Client: The target is an acylphosphatase from a Candidatus Woesearchaeota archaeon, and the site spans a helical face and neighbouring strands. The binder is a nanobody.

Target sequence: MPSKRYHFTVHGRVQGVFFRKHIKEKADKLGVKGYVKNGSDGNSVEVVAEGEEQQLKELLKFCKIGPTAAKVNRVDFNEAEFENAFGEFVIEY

Starting nanobody: QVQLVESGGGVVQAGGSLRLSCAASGSSFKVEFWAWYRQAPGNVRRLVAAIDTNNGATNYEDSVRGRFTISRDNAENTVSLQMNSLKPEDTAIYYCNVLYLDSDSGSYRESWGQGTQVTVSS

Computed backbone of the complex, before any changes:
């Protein structure tokens, strides 16, 4: 299975609800590397994720549901070129 | 590329039932995940229920748990939402959403239905 890179933008009531923490926890369990940060609009989080396609699919499914406190409106996502750019998954500020 | 057609909406009295259906069509795709969202007037769209096509695992919004049942038919590329014990607060436009693998590009993509109105009168 080739490694891939995906960019997600999760829109909704998604800041201030521990969403980034939950995304990191899920990514660590899946072995996905990259980062998550709050979007500047106050209503989004941005994810850059690298890993095997199956694990990236699972992270995307998680983002579409969100943790109980979040209200996810939509997730924009696109594939990008794999660069092997990350050694772990981190929360960025 | 994948088109979704929802059906089954309508007007029903409180306590009643409706069954929504959604069918995916297109070429060279495999459905990975279904979801139903709903949007009440003046509110944001919110997840109602989801189902993983591979293992059948489901997720429900707390307010519908025990009343709504999501199910899929992988052979027909359809998802259904059985809505029982309907309440006026269930009134919304219901949208089908699909995550699929586009076999031609090897990438995951999603599609949204146009939405179907559910109105629950007291």
């Amino acid at each position: 299975m080739p490694s891939k890179r995906y960019h997600f933008t999760v829109h909704g009531r998604v800041q201030g609800v521990f969403f980034r923490k939950h995304i990191k926890e899920k990514a660590d369990k899946l072995g996905v590397k990259g980062y998550v940060k709050n979007g500047s609009d106050g209503n989004s989080v941005e994810v850059v994720a690298e890993g095997e396609e199956q694990q990236l699919k699972e992270l995307l499914k998680f983002c579409k549901i969100g943790p109980t406190a979040a209200k996810v409106n939509r997730v924009d996502f696109n594939e990008a070129e794999f660069e092997n750019a990350f050694g772990e998954f981190v929360i960025e500020y | 590329q994948v088109q979704l057609v929802e059906s089954g909406g309508g007007v029903v009295q409180a306590g009643g039932s409706l069954r929504l259906s959604c069918a995916a069509s297109g070429s060279s795709f495999k459905v990975e995940f279904w979801a139903w969202y709903r949007q009440a007037p003046g509110n944001v769209r919110r997840l109602v229920a989801a189902i993983d096509t591979n293992n059948g695992a489901t997720n429900y919004e707390d307010s519908v748990r025990g009343r709504f049942t999501i199910s899929r038919d992988n052979a027909e590329n359809t998802v259904s939402l059985q809505m029982n014990s309907l309440k006026p607060e269930d009134t919304a436009i219901y949208y089908c959403n699909v995550l699929y693998l586009d076999s031609d590009s090897g990438s995951y993509r999603e599609s949204w239905g146009q939405g179907t109105q559910v109105t629950v009168s007291s």

Consultant: Every structure and binding effect here is predicted, and none is measured. Numbering runs sequentially along each chain, without an antibody scheme. The target's helical face presents lysines K57, K61 and K64, acidic E53 and E58, and hydrophobic L60 and I65. Its strands contribute K4, Y6, the stretch from K71 to F77, and E79.

Client: Each mutation is in the binder, and each mutant is compared with the incumbent, the best design so far. What do L101Y and S107T in CDR3 do?

Consultant: They give a predicted gain and make a new incumbent. Y101, like the leucine, only grazes target E53. T107 keeps serine's hydrogen bond to target E79 and adds one to Y6. That bond may explain the gain, though neither mutation is tested alone.

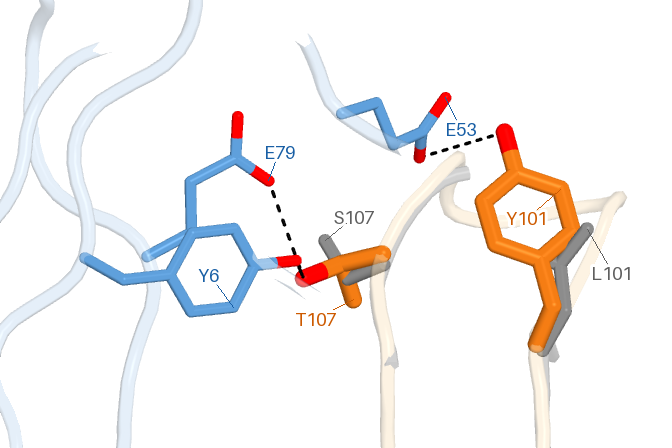
S107T and L101Y near target Y6, E53 and E79, with old side chains gray, new ones orange and target residues blue. Throughout, dashed lines are the polar contacts of just the one model drawn; the description keeps to bonds found in a majority of the models.

Client: What about N59D in CDR2, with Y101I and T107I?

Consultant: Predicted binding is greatly reduced, and no reliable pose emerges. Isoleucine lacks the hydroxyl T107 offers target Y6 and E79, while D59 would put a charge against hydrophobic target I65. Either could hurt, as could losing Y101.

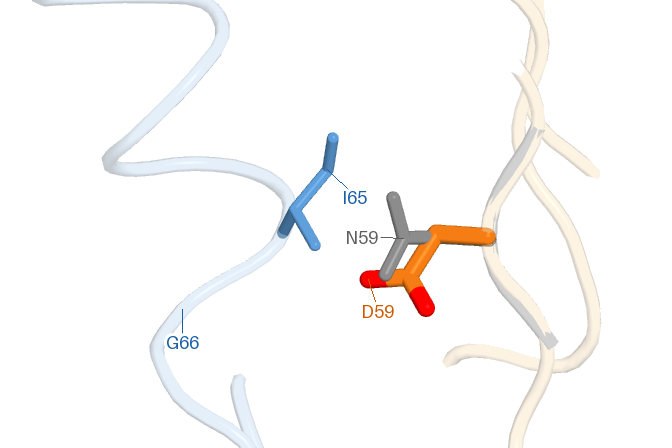
N59D overlaid on the incumbent's pose, beside target I65 and G66.

Client: And F33L in CDR1?

Consultant: Predicted binding is essentially unchanged, so the incumbent stays. F33 lies against target K61, K64 and I65, whereas leucine reaches only K64, which binder L99 now also touches. The ring appears dispensable.

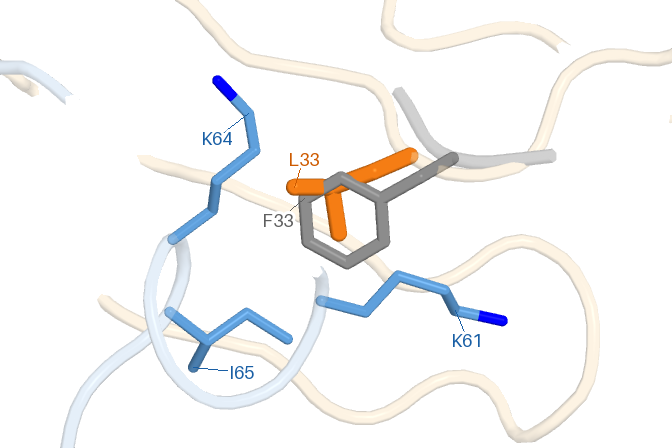
F33L with target K61, K64 and I65.

Client: How does D52E in CDR2 fare?

Consultant: It is a predicted loss and is dropped. Both acids form a salt bridge with target K61 and sit near the like charge of E58, but glutamate no longer nestles against K61. Although binder L47 picks up target I65, the shorter acid seems to fit better.

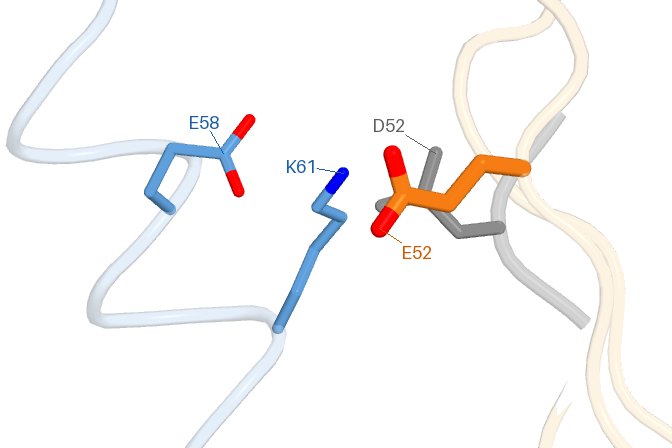
D52E with target E58 and K61.

Client: What happens with F33Y and L99W?

Consultant: The predicted loss is large, with no dependable pose. In the incumbent, CDR3's L99 rests on target L60 and F77, where tryptophan may be too bulky. The hydroxyl added at 33 could also interfere.

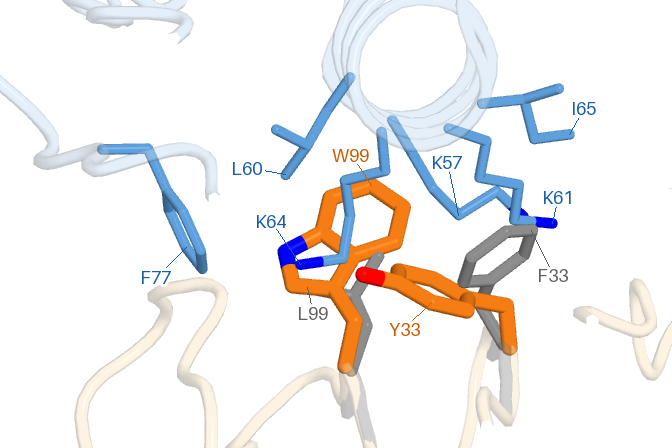
F33Y and L99W overlaid on the incumbent's pose, with target K57, L60, K61, K64, I65 and F77.

Client: How about N59Y with G106E?

Consultant: Predicted binding is improved, and both are carried forward. Y59 meets target I65 as asparagine does, and binder L47 joins it there, so a ring may cover this hydrophobic spot better. CDR3's E106 keeps glycine's backbone hydrogen bond to target K4. Its charge could complement that lysine, but no salt bridge appears.

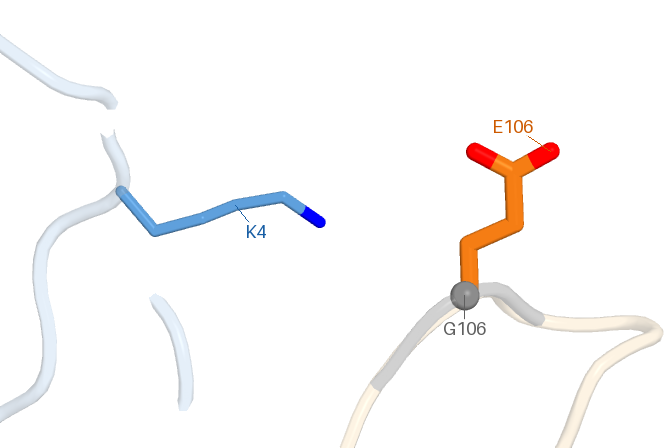
G106E beside target K4.

Client: And E32N with Y101F?

Consultant: Together they bring a large predicted loss and an uncertain pose. CDR1's E32 forms a salt bridge with target K57, which neutral asparagine cannot. That is a plausible cause, though the missing hydroxyl at 101, near target E53, may also count.

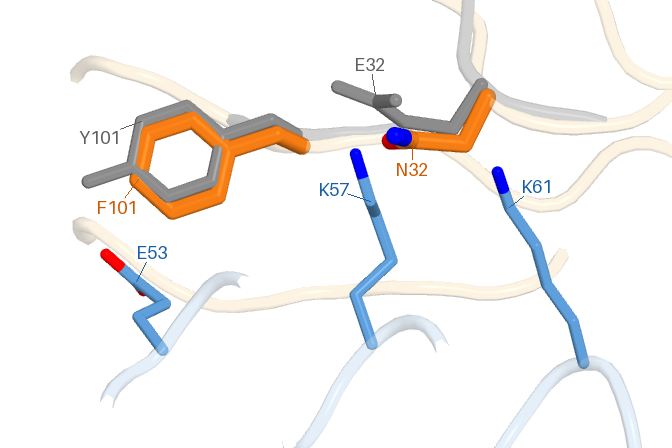
E32N and Y101F overlaid on the incumbent's pose, with target E53, K57 and K61.

Client: What does Y108L do?

Consultant: This CDR3 mutation yields a predicted gain and enters the incumbent. Leucine preserves the backbone hydrogen bond to target Y6 and the packing against Y6, E53 and K57, while binder R46 loses touch with target K71. Those contacts do not explain the gain.

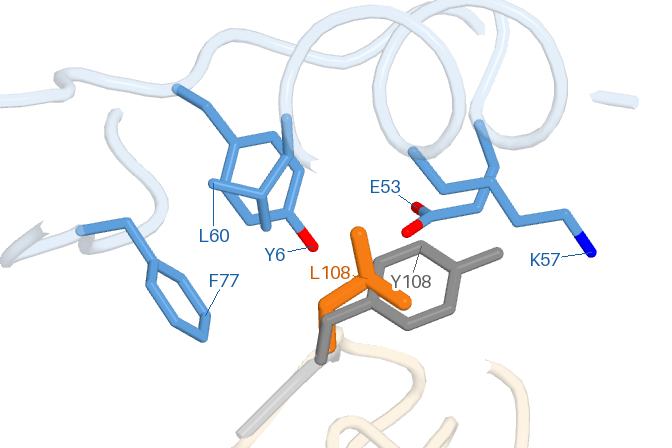
Y108L among target Y6, E53, K57, L60 and F77.

Client: What of Y101D with E110L?

Consultant: Predicted binding is sharply reduced. Y101 by now leans on target E53; aspartate gains a salt bridge to K57 but brings like charge close to E53. L110 still touches target F77 but gives up the salt bridge to K64. Binder T107 also loses its hydrogen bonds, and new contacts elsewhere evidently do not compensate.

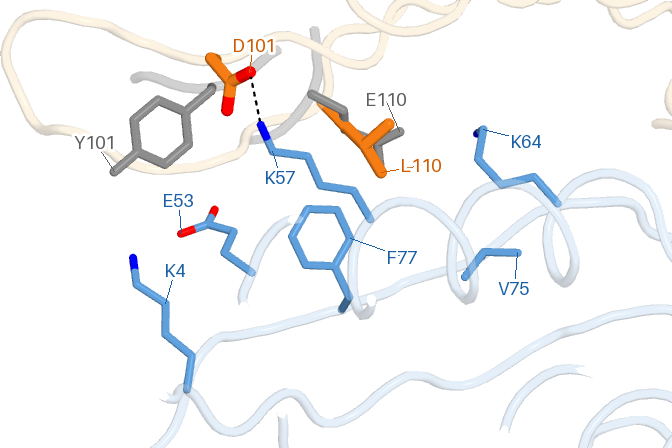
E110L and Y101D with target K4, E53, K57, K64, V75 and F77.

Client: And F33H with E110K?

Consultant: No trustworthy pose is found, a large predicted loss. Lysine at 110 would turn the attraction to target K64 into repulsion, and histidine makes the packing residue at 33 more polar. Their effects cannot be separated.

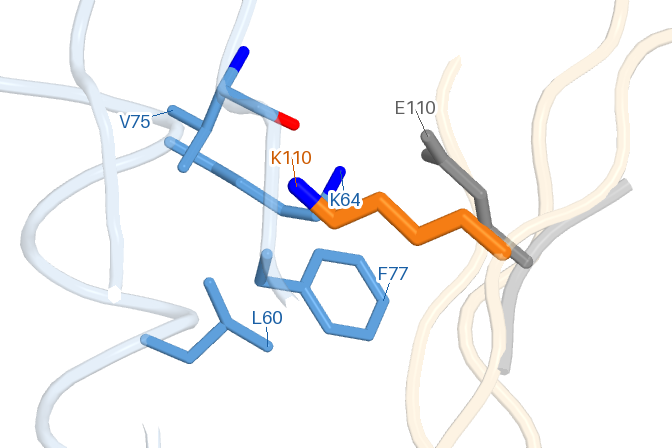
E110K overlaid on the incumbent's pose, with target L60, K64, V75 and F77.

Client: How does L108S compare?

Consultant: It causes a large predicted loss. Serine hydrogen-bonds to target K57 but forfeits leucine's packing and the backbone bond to Y6. Binder Y101 also leaves target E53, and T107 loses its bond to Y6. Since tyrosine and leucine both serve at 108, hydrophobic bulk there probably anchors the loop.

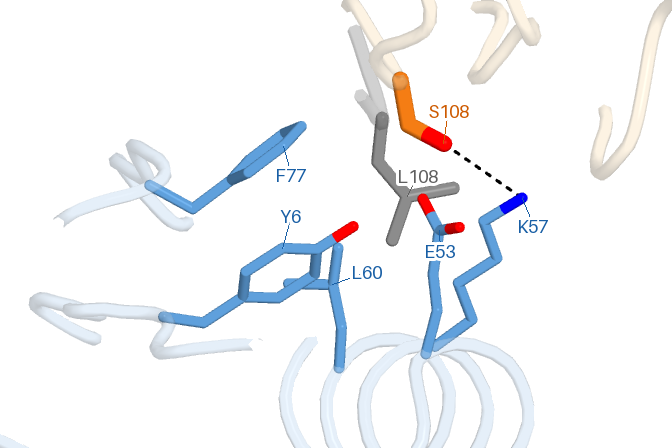
L108S among target Y6, E53, K57, L60 and F77.

Client: What about F33L, N54D and S103R together?

Consultant: Predicted binding is improved, and all three join the incumbent. CDR2's N54 only brushes target K57 and K61, while aspartate forms salt bridges with both, despite nearby E58 and binder K30 now approaching K57. L33 again touches only target K64, and position 103 has no lasting contact either way. With F33L neutral earlier, N54D is the likeliest contributor, though it is not isolated.

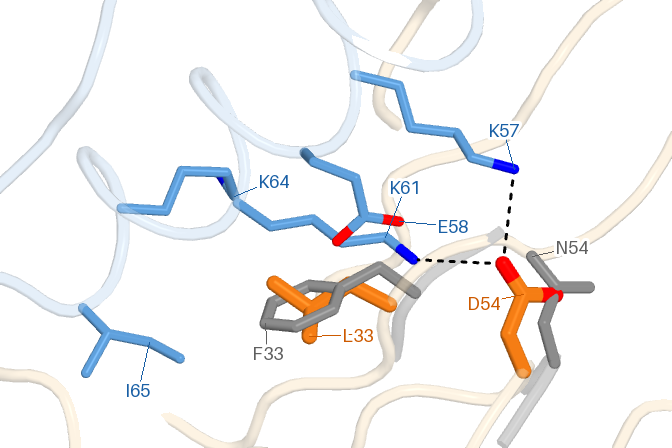
F33L and N54D with target K57, E58, K61, K64 and I65.

Client: And L99H with R109L?

Consultant: Predicted binding is heavily reduced, and the pose becomes unreliable. Histidine would put a polar ring against target L60 and F77. R109 scarcely reaches F77, which points toward L99H, but the arginine could matter to CDR3's shape.

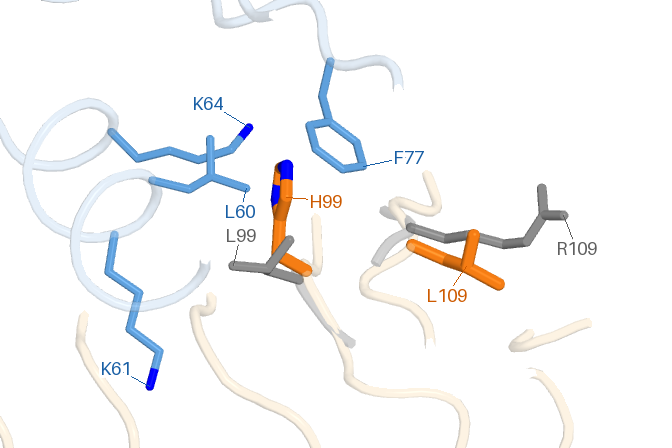
L99H and R109L overlaid on the incumbent's pose, with target L60, K61, K64 and F77.

Client: What do Y59F and E110Q do?

Consultant: They produce a predicted gain and are both kept. F59 stays on target I65 without the hydroxyl. Q110 trades the salt bridge with target K64 for a hydrogen bond, still touches F77, and bonds to the backbone of V75, plausibly because an amide can donate as well as accept. Framework residues Y37 and R46 also gain contacts with target N73, and R46 with K71.

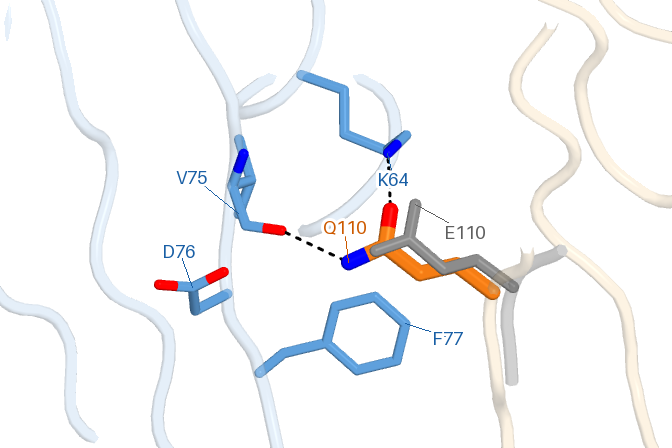
E110Q with target K64, V75, D76 and F77.

Client: How about Y101V with Q110E?

Consultant: The result is a large predicted loss. Valine loses tyrosine's packing on target E53 and only skims K57. E110 restores the salt bridge to target K64 but drops the V75 bond, and framework contacts with target K71, V72 and N73 are lost. Earlier incumbents carry E110, so Y101V may share the blame.

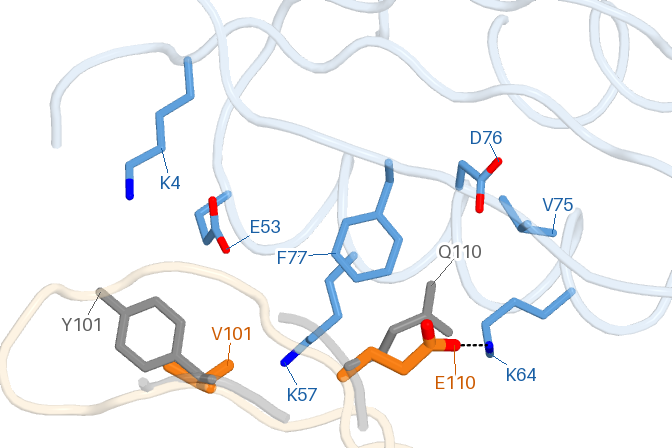
Q110E and Y101V with target K4, E53, K57, K64, V75, D76 and F77.

Client: And L33W with T107N?

Consultant: Predicted binding is greatly reduced. W33 spreads over target K61, K64 and I65, and N107 keeps the hydrogen bonds to Y6 and E79. However, binder E32 loses its salt bridge and backbone bond to target K61. Tryptophan may displace its neighbour, though T107N cannot be cleared.

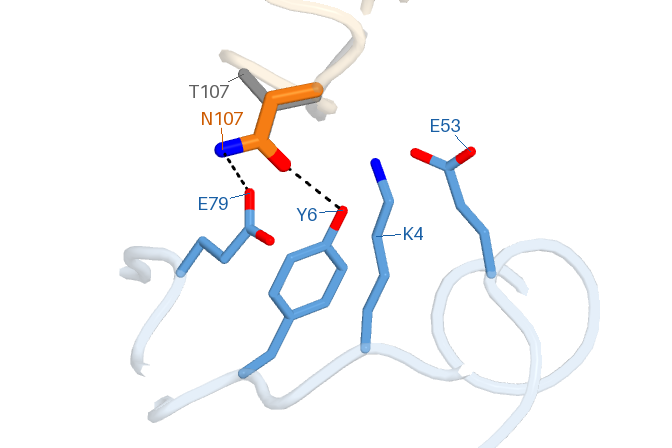
T107N with target K4, Y6, E53 and E79.

Client: Which design is best overall?

Consultant: The incumbent carrying F33L, N54D, N59F, L101Y, S103R, G106E, S107T, Y108L and E110Q. It has a confidently modelled interface and a large predicted gain over the start.

Final nanobody: QVQLVESGGGVVQAGGSLRLSCAASGSSFKVELWAWYRQAPGNVRRLVAAIDTDNGATFYEDSVRGRFTISRDNAENTVSLQMNSLKPEDTAIYYCNVLYYDRDSETLRQSWGQGTQVTVSS

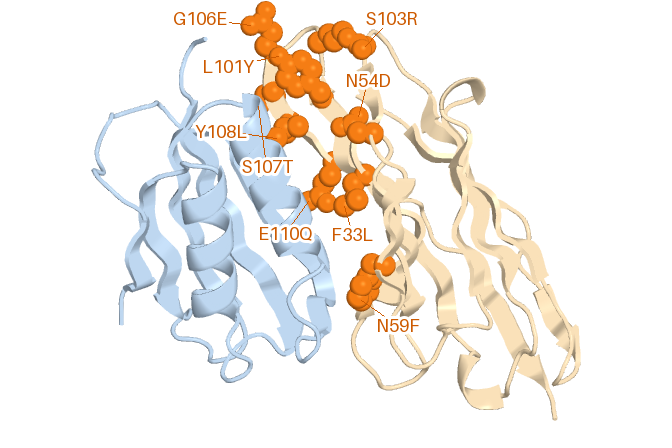
The final complex, with the target pale blue, the binder pale orange and side chains that differ from the start as orange spheres.

Client: So what does this target want from a binder?

Consultant: The predictions favor acids at binder 32, 52 and 54 facing target K57 and K61, with aspartate preferred at 52. They favor leucine at 99 on target L60 and F77, leucine at 108 against Y6, E53 and K57, and an aromatic ring at 59 over I65. Leucine or phenylalanine suffices at 33.

The best design also has Y101 on target E53, T107 bonding to Y6 and E79, and Q110 linking K64 to the V75 backbone, while its framework meets K71 through N73.

The clearest things to avoid are serine at 108 and glutamate at 52. On weaker evidence from combined mutations, the predictions also disfavor tryptophan at 33 or 99, histidine at 99, removing the charge at 32, an acid beside target E53 or I65, and a lysine facing K64.